Biochemist: A tyrosine on a loop of the target, a DUF1203 domain-containing protein, lies against two helices of a 63-residue minibinder.

The target sequence is MPTTTYTPRPIDPQALKELRATDDAGRPTAPFTDPEGDAPLRCCLRRSEPGERIALVSYAPLRRWASATGAEPGPYDEQGPVFIHADPCEAPADGALPFTNAHRVLRRYSTQGHILGGRLVESPAAFEQALAEAFDDPSVALVHVRAVEYGCFLYEVRRA

The starting binder is RDFRDLLELAGEPDPQAAGEEVLADPELRAVLEARVSPKVMMVFELSPIVVHNYLGYLRDQFR

Predicted starting complex, target first:
């Protein structure tokens, strides 16, 4: 059944190792027990369960991608809050799109790390088509998927 | 200070400063705490800019 499939990327394992000690803003990471659950975890792209040890950290996905690729995002660089497991966890078992229970913003980036545009996707049913349309533009190197209400980063998608 | 005063800060041109003002003011902070979960408040404390984003979202809901 091969079709164009867009695989969501969790935070890389090396980045997670670093973030579990010191975040991208230079703050020491402070784990806590999550009493409520339901936090969107960017390490494994699942929601937390009550009682899990998690941490809230500043994370700079574009900056880390640019360091690896040589891109220079300049003023488009940013960092923001994400939840992660405090302890090592397993990567997603499959490539299913995560966090599909709400509308999302897709933010498209060029190979240089510059914003090419954004799109509100109001329903889960439209999400795969919206990703396909974003990557129809050959200048798009990656897409950030973000929450609408708070604007926080959720995950990225790159060309397969 | 109340919900209307909170929403006026959505128009503040410095998002970091606006978020910091909300979090520092006990009355505005209480209005915010009544609307969001404790974990969301942790997000706000880590990044006051996120407060300002949320205020913009709320203001749009009342148009």
């Amino acid at each position: 059944m091969p079709t164009t499939t867009y695989t969501p990327r969790p935070i890389d394992p090396q980045a997670l190792k670093e973030l579990r000690a010191t975040d991208d803003a230079g703050r020491p990471t402070a784990p806590f027990t999550d009493p409520e659950g339901d936090a969107p975890l960017r390490c494994c792209l699942r929601r937390s369960e009550p009682g899990e040890r998690i941490a809230l950290v500043s994370y700079a996905p574009l900056r880390r991608w640019a360091s690896a690729t040589g891109a220079e995002p300049g003023p488009y660089d940013e960092q923001g809050p994400v939840f992660i497991h405090a302890d090592p966890c397993e990567a997603p078992a499959d490539g299913a799109l995560p966090f599909t229970n709400a509308h999302r913003v897709l933010r498209r980036y060029s190979t240089q790390g510059h914003i090419l545009g954004g799109r509100l996707v109001e329903s889960p049913a439209a999400f795969e088509q919206a990703l396909a349309e974003a990557f129809d533009d050959p200048s798009v190197a990656l897409v950030h998927v973000r929450a609408v209400e708070y604007g926080c980063f959720l995950y990225e998608v790159r060309r397969a | 200070r109340d919900f209307r005063d909170l929403l006026e800060l959505a128009g503040e041109p410095d998002p970091q400063a606006a978020g910091e003002e909300v979090l520092a003011d006990p009355e505005l902070r209480a209005v915010l705490e009544a609307r969001v979960s404790p974990k969301v408040m942790m997000v706000f404390e880590l990044s006051p800019i996120v407060v300002h984003n949320y205020l913009g979202y709320l203001r749009d809901q009342f148009r």

How is each substitution judged?

Structural biologist: Structures and outcomes alike are computed, with nothing measured in a lab. Each variant changes the binder, starting from the best design so far, and is compared with that design.

Biochemist: The binder's M42, in helix 4, rests on the target's F32. Does M42->V bring stronger binding than the starting design has?

Structural biologist: No, predicted binding weakens greatly. No reliable placement emerges, so I can only infer that valine is too short to reach F32, or suits the helix less well.

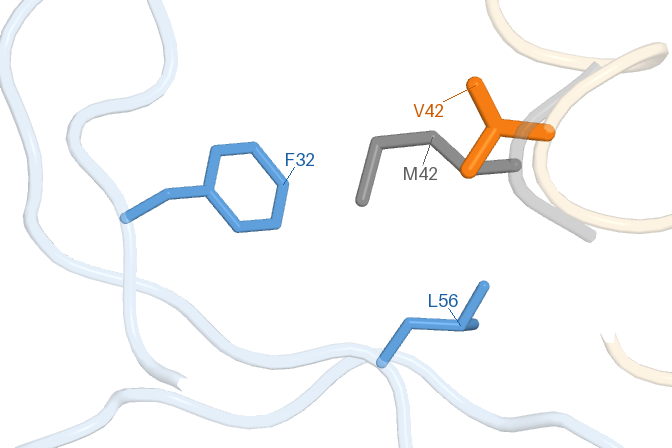
M42->V beside the target's F32 and L56, with the old side chain gray, the new one orange and target residues blue. Only one of the repeated predictions is pictured each time, with dashes for its possible hydrogen bonds; only those that persist from model to model count as bonds in the text.

Biochemist: Y54, in helix 5, leans on the target's loop tyrosine, Y150. Consider Y54->I. Does it raise, lower or preserve binding?

Structural biologist: It lowers predicted binding sharply, leaving the binder's position uncertain. A branched aliphatic side chain probably cannot reproduce the packing between two rings.

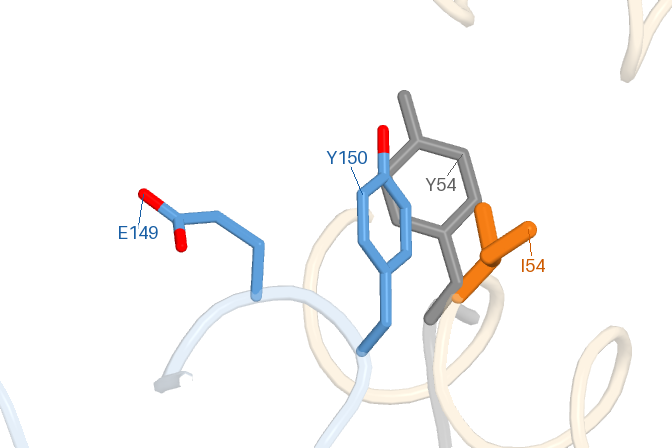
Y54->I, laid onto the earlier design's pose, near the target's E149 and Y150.

Biochemist: L46, in helix 4, sits among the target's R27, L56, V57 and P81. Does L46->W hurt binding?

Structural biologist: Yes, it is predicted to hurt. The new contacts cannot be trusted, but tryptophan's double ring may be too bulky for this largely nonpolar patch.

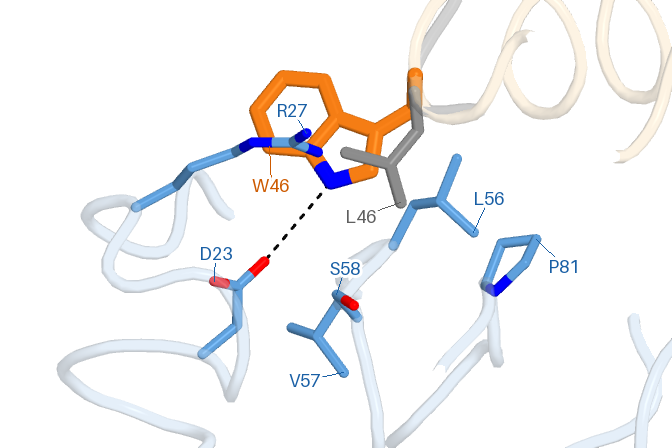
L46->W with the target's R27, L56, V57 and P81.

Biochemist: R35->Q changes a helix 3 residue with no lasting target contact, and L46->Q replaces that same leucine. True or false: together they change binding very little.

Structural biologist: False; modelled binding deteriorates, with no dependable arrangement of the complex. A flexible amide may cover the patch poorly, though the two substitutions' effects cannot be separated.

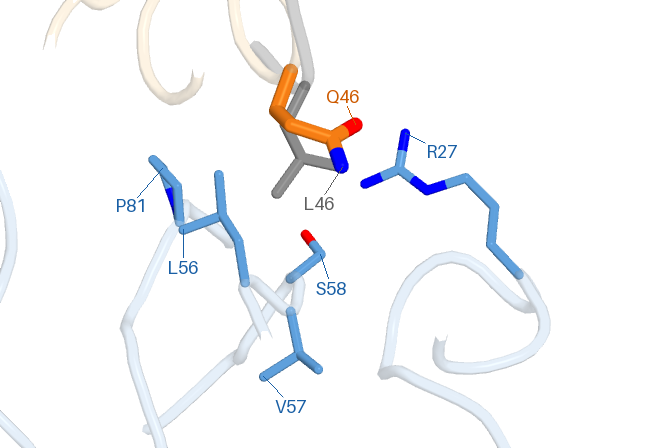
L46->Q with the target's R27, L56, V57 and P81.

Biochemist: Back at the ring that meets the target's Y150, does Y54->N bring stronger binding?

Structural biologist: No, binding is expected to be much weaker, and the binder finds no convincing position. Small, polar asparagine presumably lacks the broad face that tyrosine offers Y150.

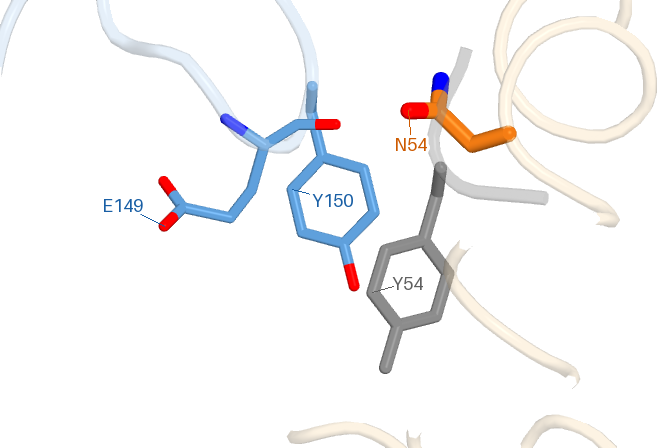
Y54->N near the target's E149 and Y150.

Biochemist: Consider L46->P, at the leucine lying on the target's L56 and its neighbours. Does binding rise, fall or hold?

Structural biologist: It falls steeply in the prediction. There is no trustworthy complex to inspect, but proline lacks a backbone amide hydrogen and may distort helix 4, besides giving up leucine's reach.

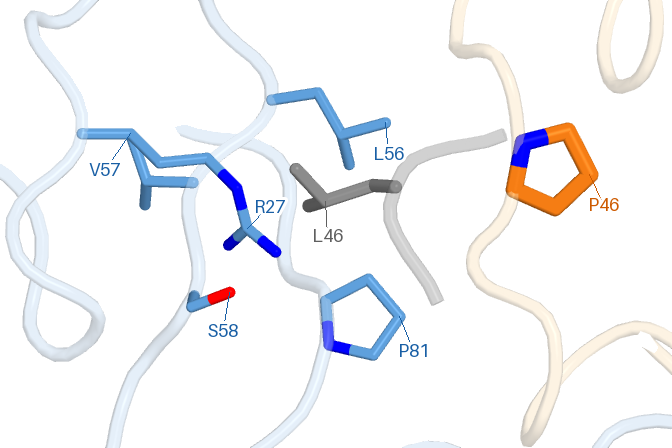
L46->P, laid onto the earlier design's pose, by the target's R27, L56, V57 and P81.

Biochemist: S47, in the loop between helices 4 and 5, touches the target's P81. Does S47->D hurt binding?

Structural biologist: No, it helps predicted binding, and D47 is carried forward. Aspartate still touches only P81, so the contacts do not explain the gain. It might steady the turn between the helices, or favor the positive charge of the target's R27.

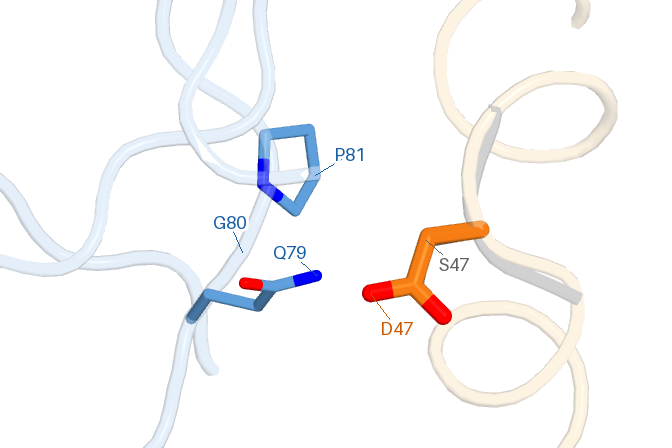
S47->D beside the target's Q79, G80 and P81.

Biochemist: A34, in helix 3, makes no consistent contact with the target. True or false: A34->R changes binding very little.

Structural biologist: True, as computed, and the substitution is not kept. Arginine finds no partner either, which probably explains the tolerance. The binder's V50 loses touch with the target's C152 at no evident cost.

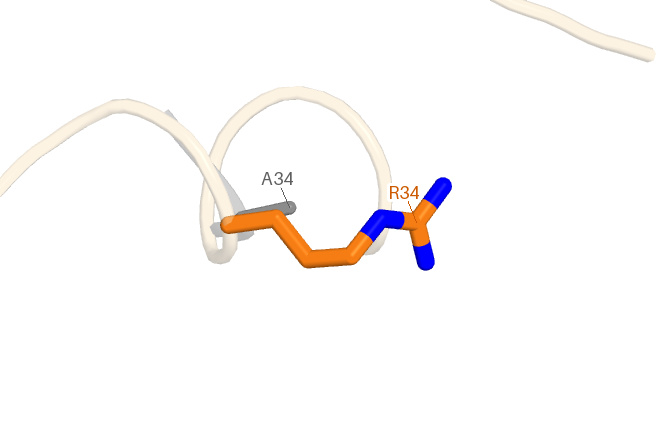
A34->R, with no target residue close enough to draw.

Biochemist: Y54->F removes the hydroxyl from the ring against the target's Y150. Does it bring stronger binding than the best design so far has?

Structural biologist: No, predicted binding weakens. F54 still meets Y150, while the binder's V50 loses the target's C152, a loss that is harmless in the previous variant. The hydroxyl seems to contribute, though the contacts do not show how.

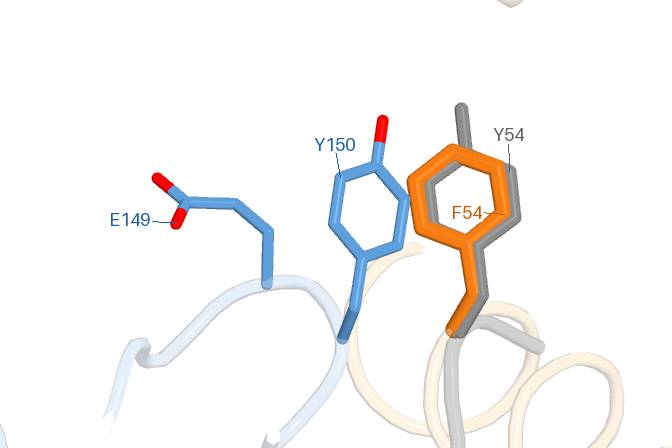
Y54->F near the target's E149 and Y150.

Biochemist: L46 now has a backbone hydrogen bond to the target's R27 as well as its packing, and D60, in helix 5, has no regular target partner. Consider L46->H with D60->E. Do they raise, lower or preserve binding?

Structural biologist: They raise predicted binding, and both are carried forward. H46 keeps the hydrogen bond and lies against the target's L56, V57 and S58, while E60 stays unengaged. D47 gains a salt bridge to the target's R27, and Y54 reaches its E149; the binder's K39 and V50 lose their packing with D34 and C152, respectively. A flat ring may suit this surface, but neither substitution can take sole credit.

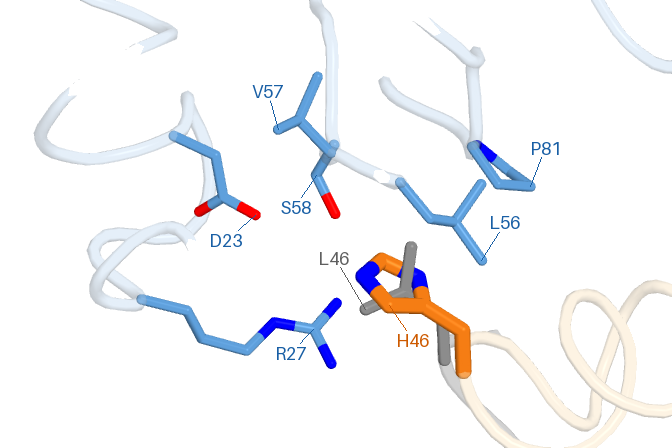
L46->H with the target's R27, L56, V57 and S58.

Biochemist: V43, in helix 4, nestles against the target's L56, P81 and F83. Does V43->A hurt binding?

Structural biologist: No, modelled binding is essentially unchanged, and valine stays. Alanine retains only P81, which suggests that the other contacts from this position add little.

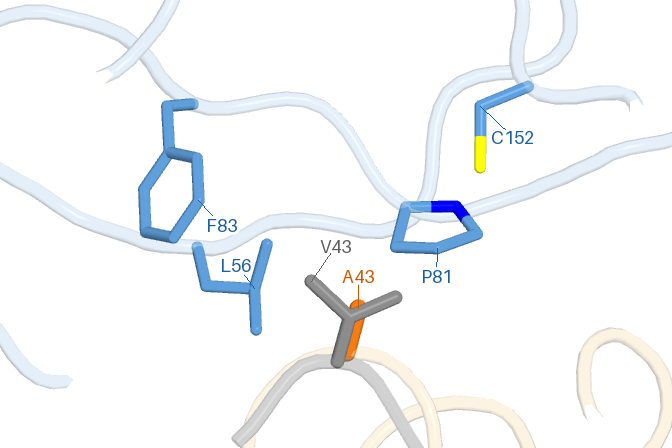
V43->A among the target's L56, P81, F83 and C152.

Biochemist: R35->H alters a residue without a steady target partner, and H46->K replaces the ring on the target's L56, V57 and S58. True or false: the pair changes binding very little.

Structural biologist: False; predicted binding declines. H35 engages nothing on the target. K46 still touches L56 and V57, hydrogen-bonds to the L56 backbone and forms a salt bridge with the target's D23, but sits near its positive R27. The binder's D47 loses its bridge to R27, while K39 regains packing with the target's D34. Repulsion may outweigh the new bonds, although lysine's effect is not isolated.

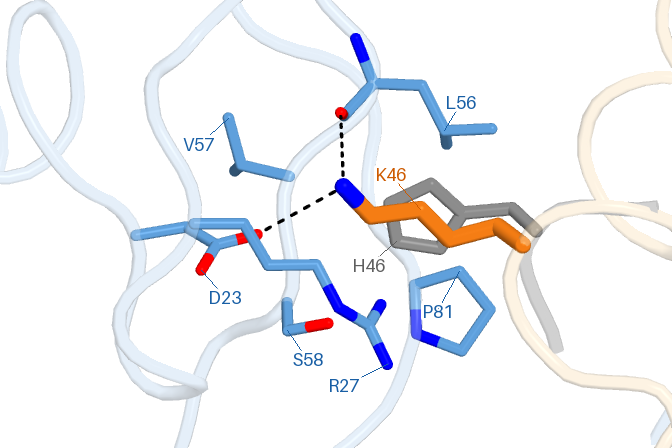
H46->K with the target's D23, R27, L56 and V57.

Biochemist: V36, in a binder loop, just grazes the target's Y150, and Y57, in helix 5, lies on its V148 and E149. Does V36->W with Y57->F bring stronger binding?

Structural biologist: No, computed binding is far weaker, and the complex is too uncertain to read. Tryptophan might crowd Y150, the missing hydroxyl might matter, or both.

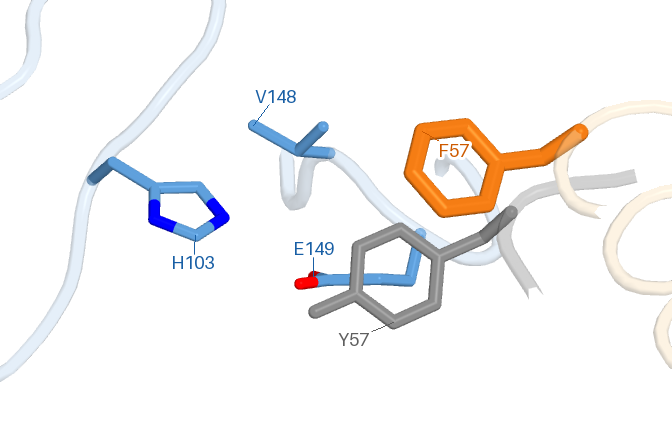
Y57->F near the target's H103, V148 and E149.

Biochemist: F62, near the end of helix 5, has no persistent target contact. Consider F62->N. Does it raise, lower or preserve binding?

Structural biologist: It raises predicted binding, so N62 joins the best design so far. Asparagine has no steady partner either, and the contacts leave the gain unexplained. An indirect effect on the binder's own fold is possible.

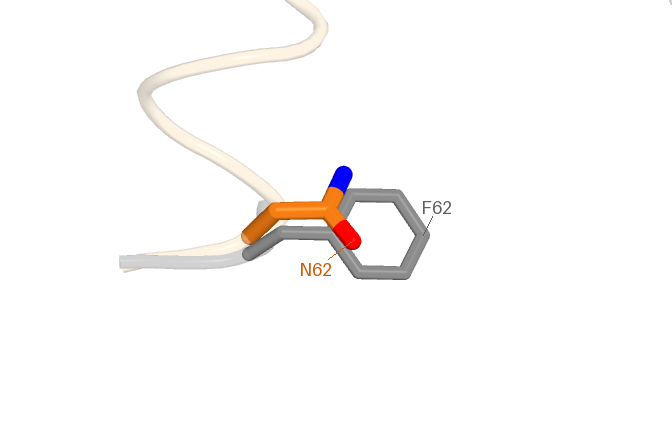
F62->N, with no target residue near enough to show.

Biochemist: H46 now rests on the target's L56 and V57, with hydrogen bonds to R27 and the L56 backbone. Does H46->F hurt binding?

Structural biologist: No, it is predicted to help, and F46 is carried forward. It keeps its backbone bond to R27 and spreads across R27, L56, V57, S58 and P81. That broader packing apparently outweighs losing both the hydrogen bond to L56 and the salt bridge from the binder's D47 to R27.

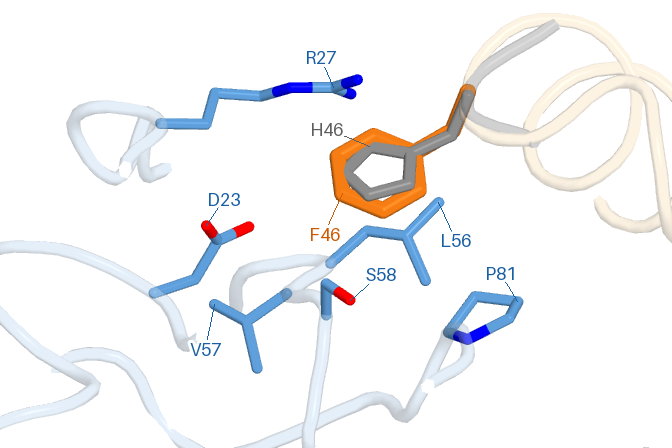
H46->F with the target's R27, L56, V57, S58 and P81.

Biochemist: F44, in helix 4, touches only the target's Y150. True or false: F44->V changes binding very little.

Structural biologist: False; modelled binding deteriorates badly. Valine makes no lasting target contact, suggesting that this position needs the ring's reach to help enclose Y150.

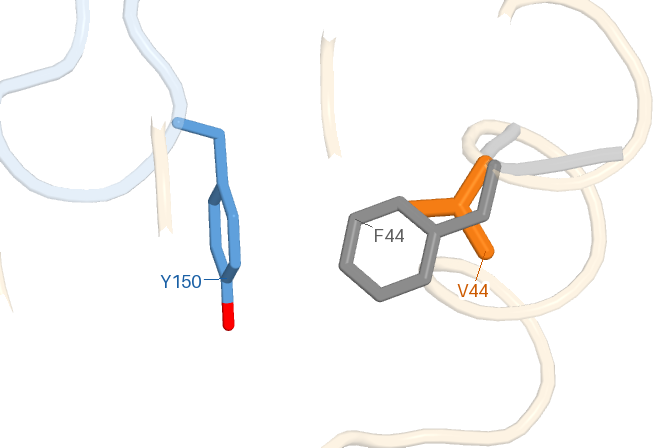
F44->V beside the target's Y150.

Biochemist: F46 covers the target's patch around L56 and R27. Does F46->E bring stronger binding?

Structural biologist: No, predicted binding drops sharply. Glutamate forms a salt bridge with R27 but approaches the target's negative D23 and retains packing only with L56. The binder's K39 regains packing with the target's D34. Lost nonpolar coverage and repulsion probably dominate: with D23 and R27 both close, either charge meets its like.

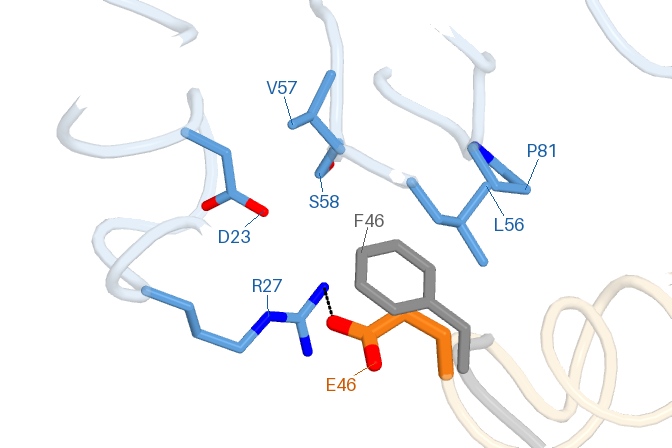
F46->E with the target's D23, R27 and L56.

Biochemist: V40, in helix 4, also borders the target's Y150. Consider V40->L. Does binding rise, fall or hold?

Structural biologist: It is expected to fall. Leucine still touches Y150, so the contacts offer no clear cause. The longer side chain may simply fit less neatly beside the ring.

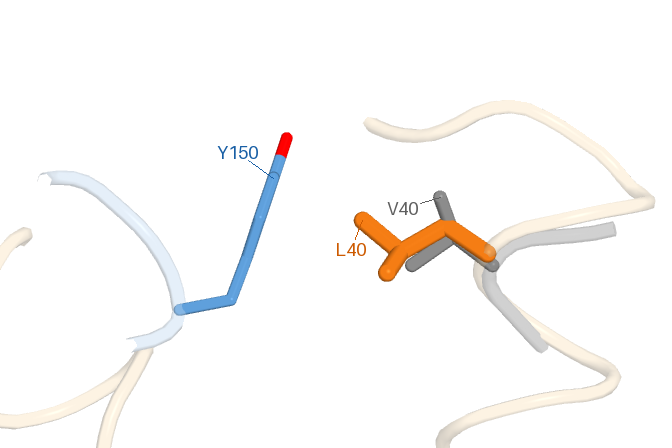
V40->L beside the target's Y150.

Biochemist: F46->V replaces the ring spanning the target's R27, L56, V57, S58 and P81. Does it hurt binding?

Structural biologist: Yes, severely, according to the prediction. Valine keeps the backbone bond to R27 but packs against L56 alone, while the binder's K39 again settles against the target's D34. Being nonpolar seems insufficient without the size and shape to cover the patch.

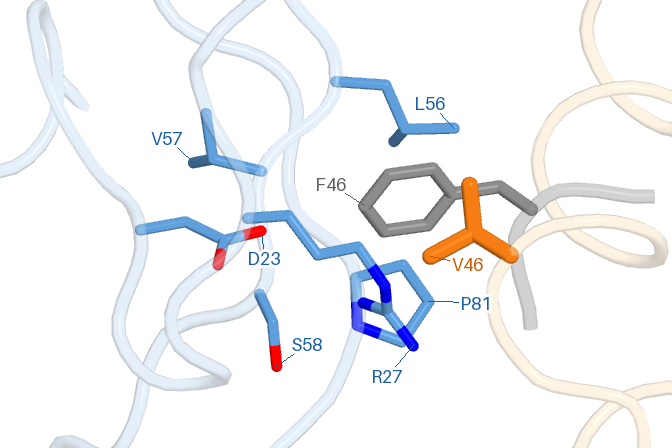
F46->V with the target's R27, L56, V57, S58 and P81.

Biochemist: Which design is best overall?

Structural biologist: The one carrying L46->F, S47->D, D60->E and F62->N. It is predicted to bind far better than the start, with a confidently modelled interface.

Its sequence is RDFRDLLELAGEPDPQAAGEEVLADPELRAVLEARVSPKVMMVFEFDPIVVHNYLGYLREQNR

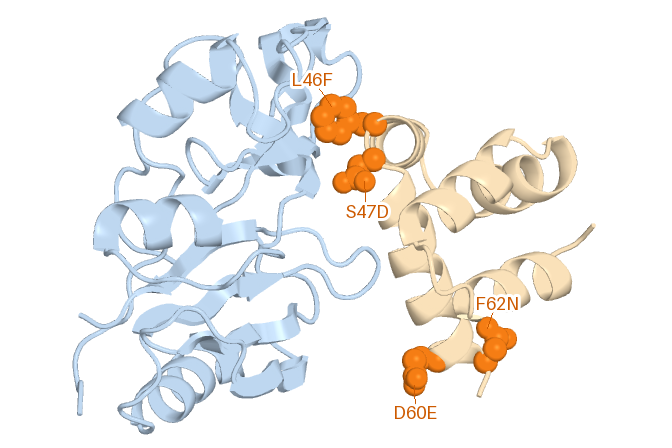
The whole final complex, with the target pale blue, the binder pale orange and side chains that differ from the start as orange spheres.

Biochemist: What does this target want from a binder?

Structural biologist: The predictions favor enclosing the target's Y150 with a compact valine at binder position 40, phenylalanine at 44 and tyrosine, hydroxyl included, at 54. On the patch around the target's L56, they favor a single uncharged ring at binder position 46, with phenylalanine ahead of histidine. They also prefer methionine to valine at 42, against the target's F32, and aspartate at 47 and asparagine at 62 for less clear reasons. Position 43 tolerates alanine.

The modelled interface also has the binder's K39 pairing with the target's D34 and E36, and the binder's V50, N53 and Y57 lining the Y150 loop, though no variant changes any of these alone. The predictions argue against removing the rings at 44 and 54, lengthening 40, or giving 46 a charge, a proline, a small side chain or tryptophan's bulk. At that position, a new salt bridge appears to be a poor trade for a well-fitted ring.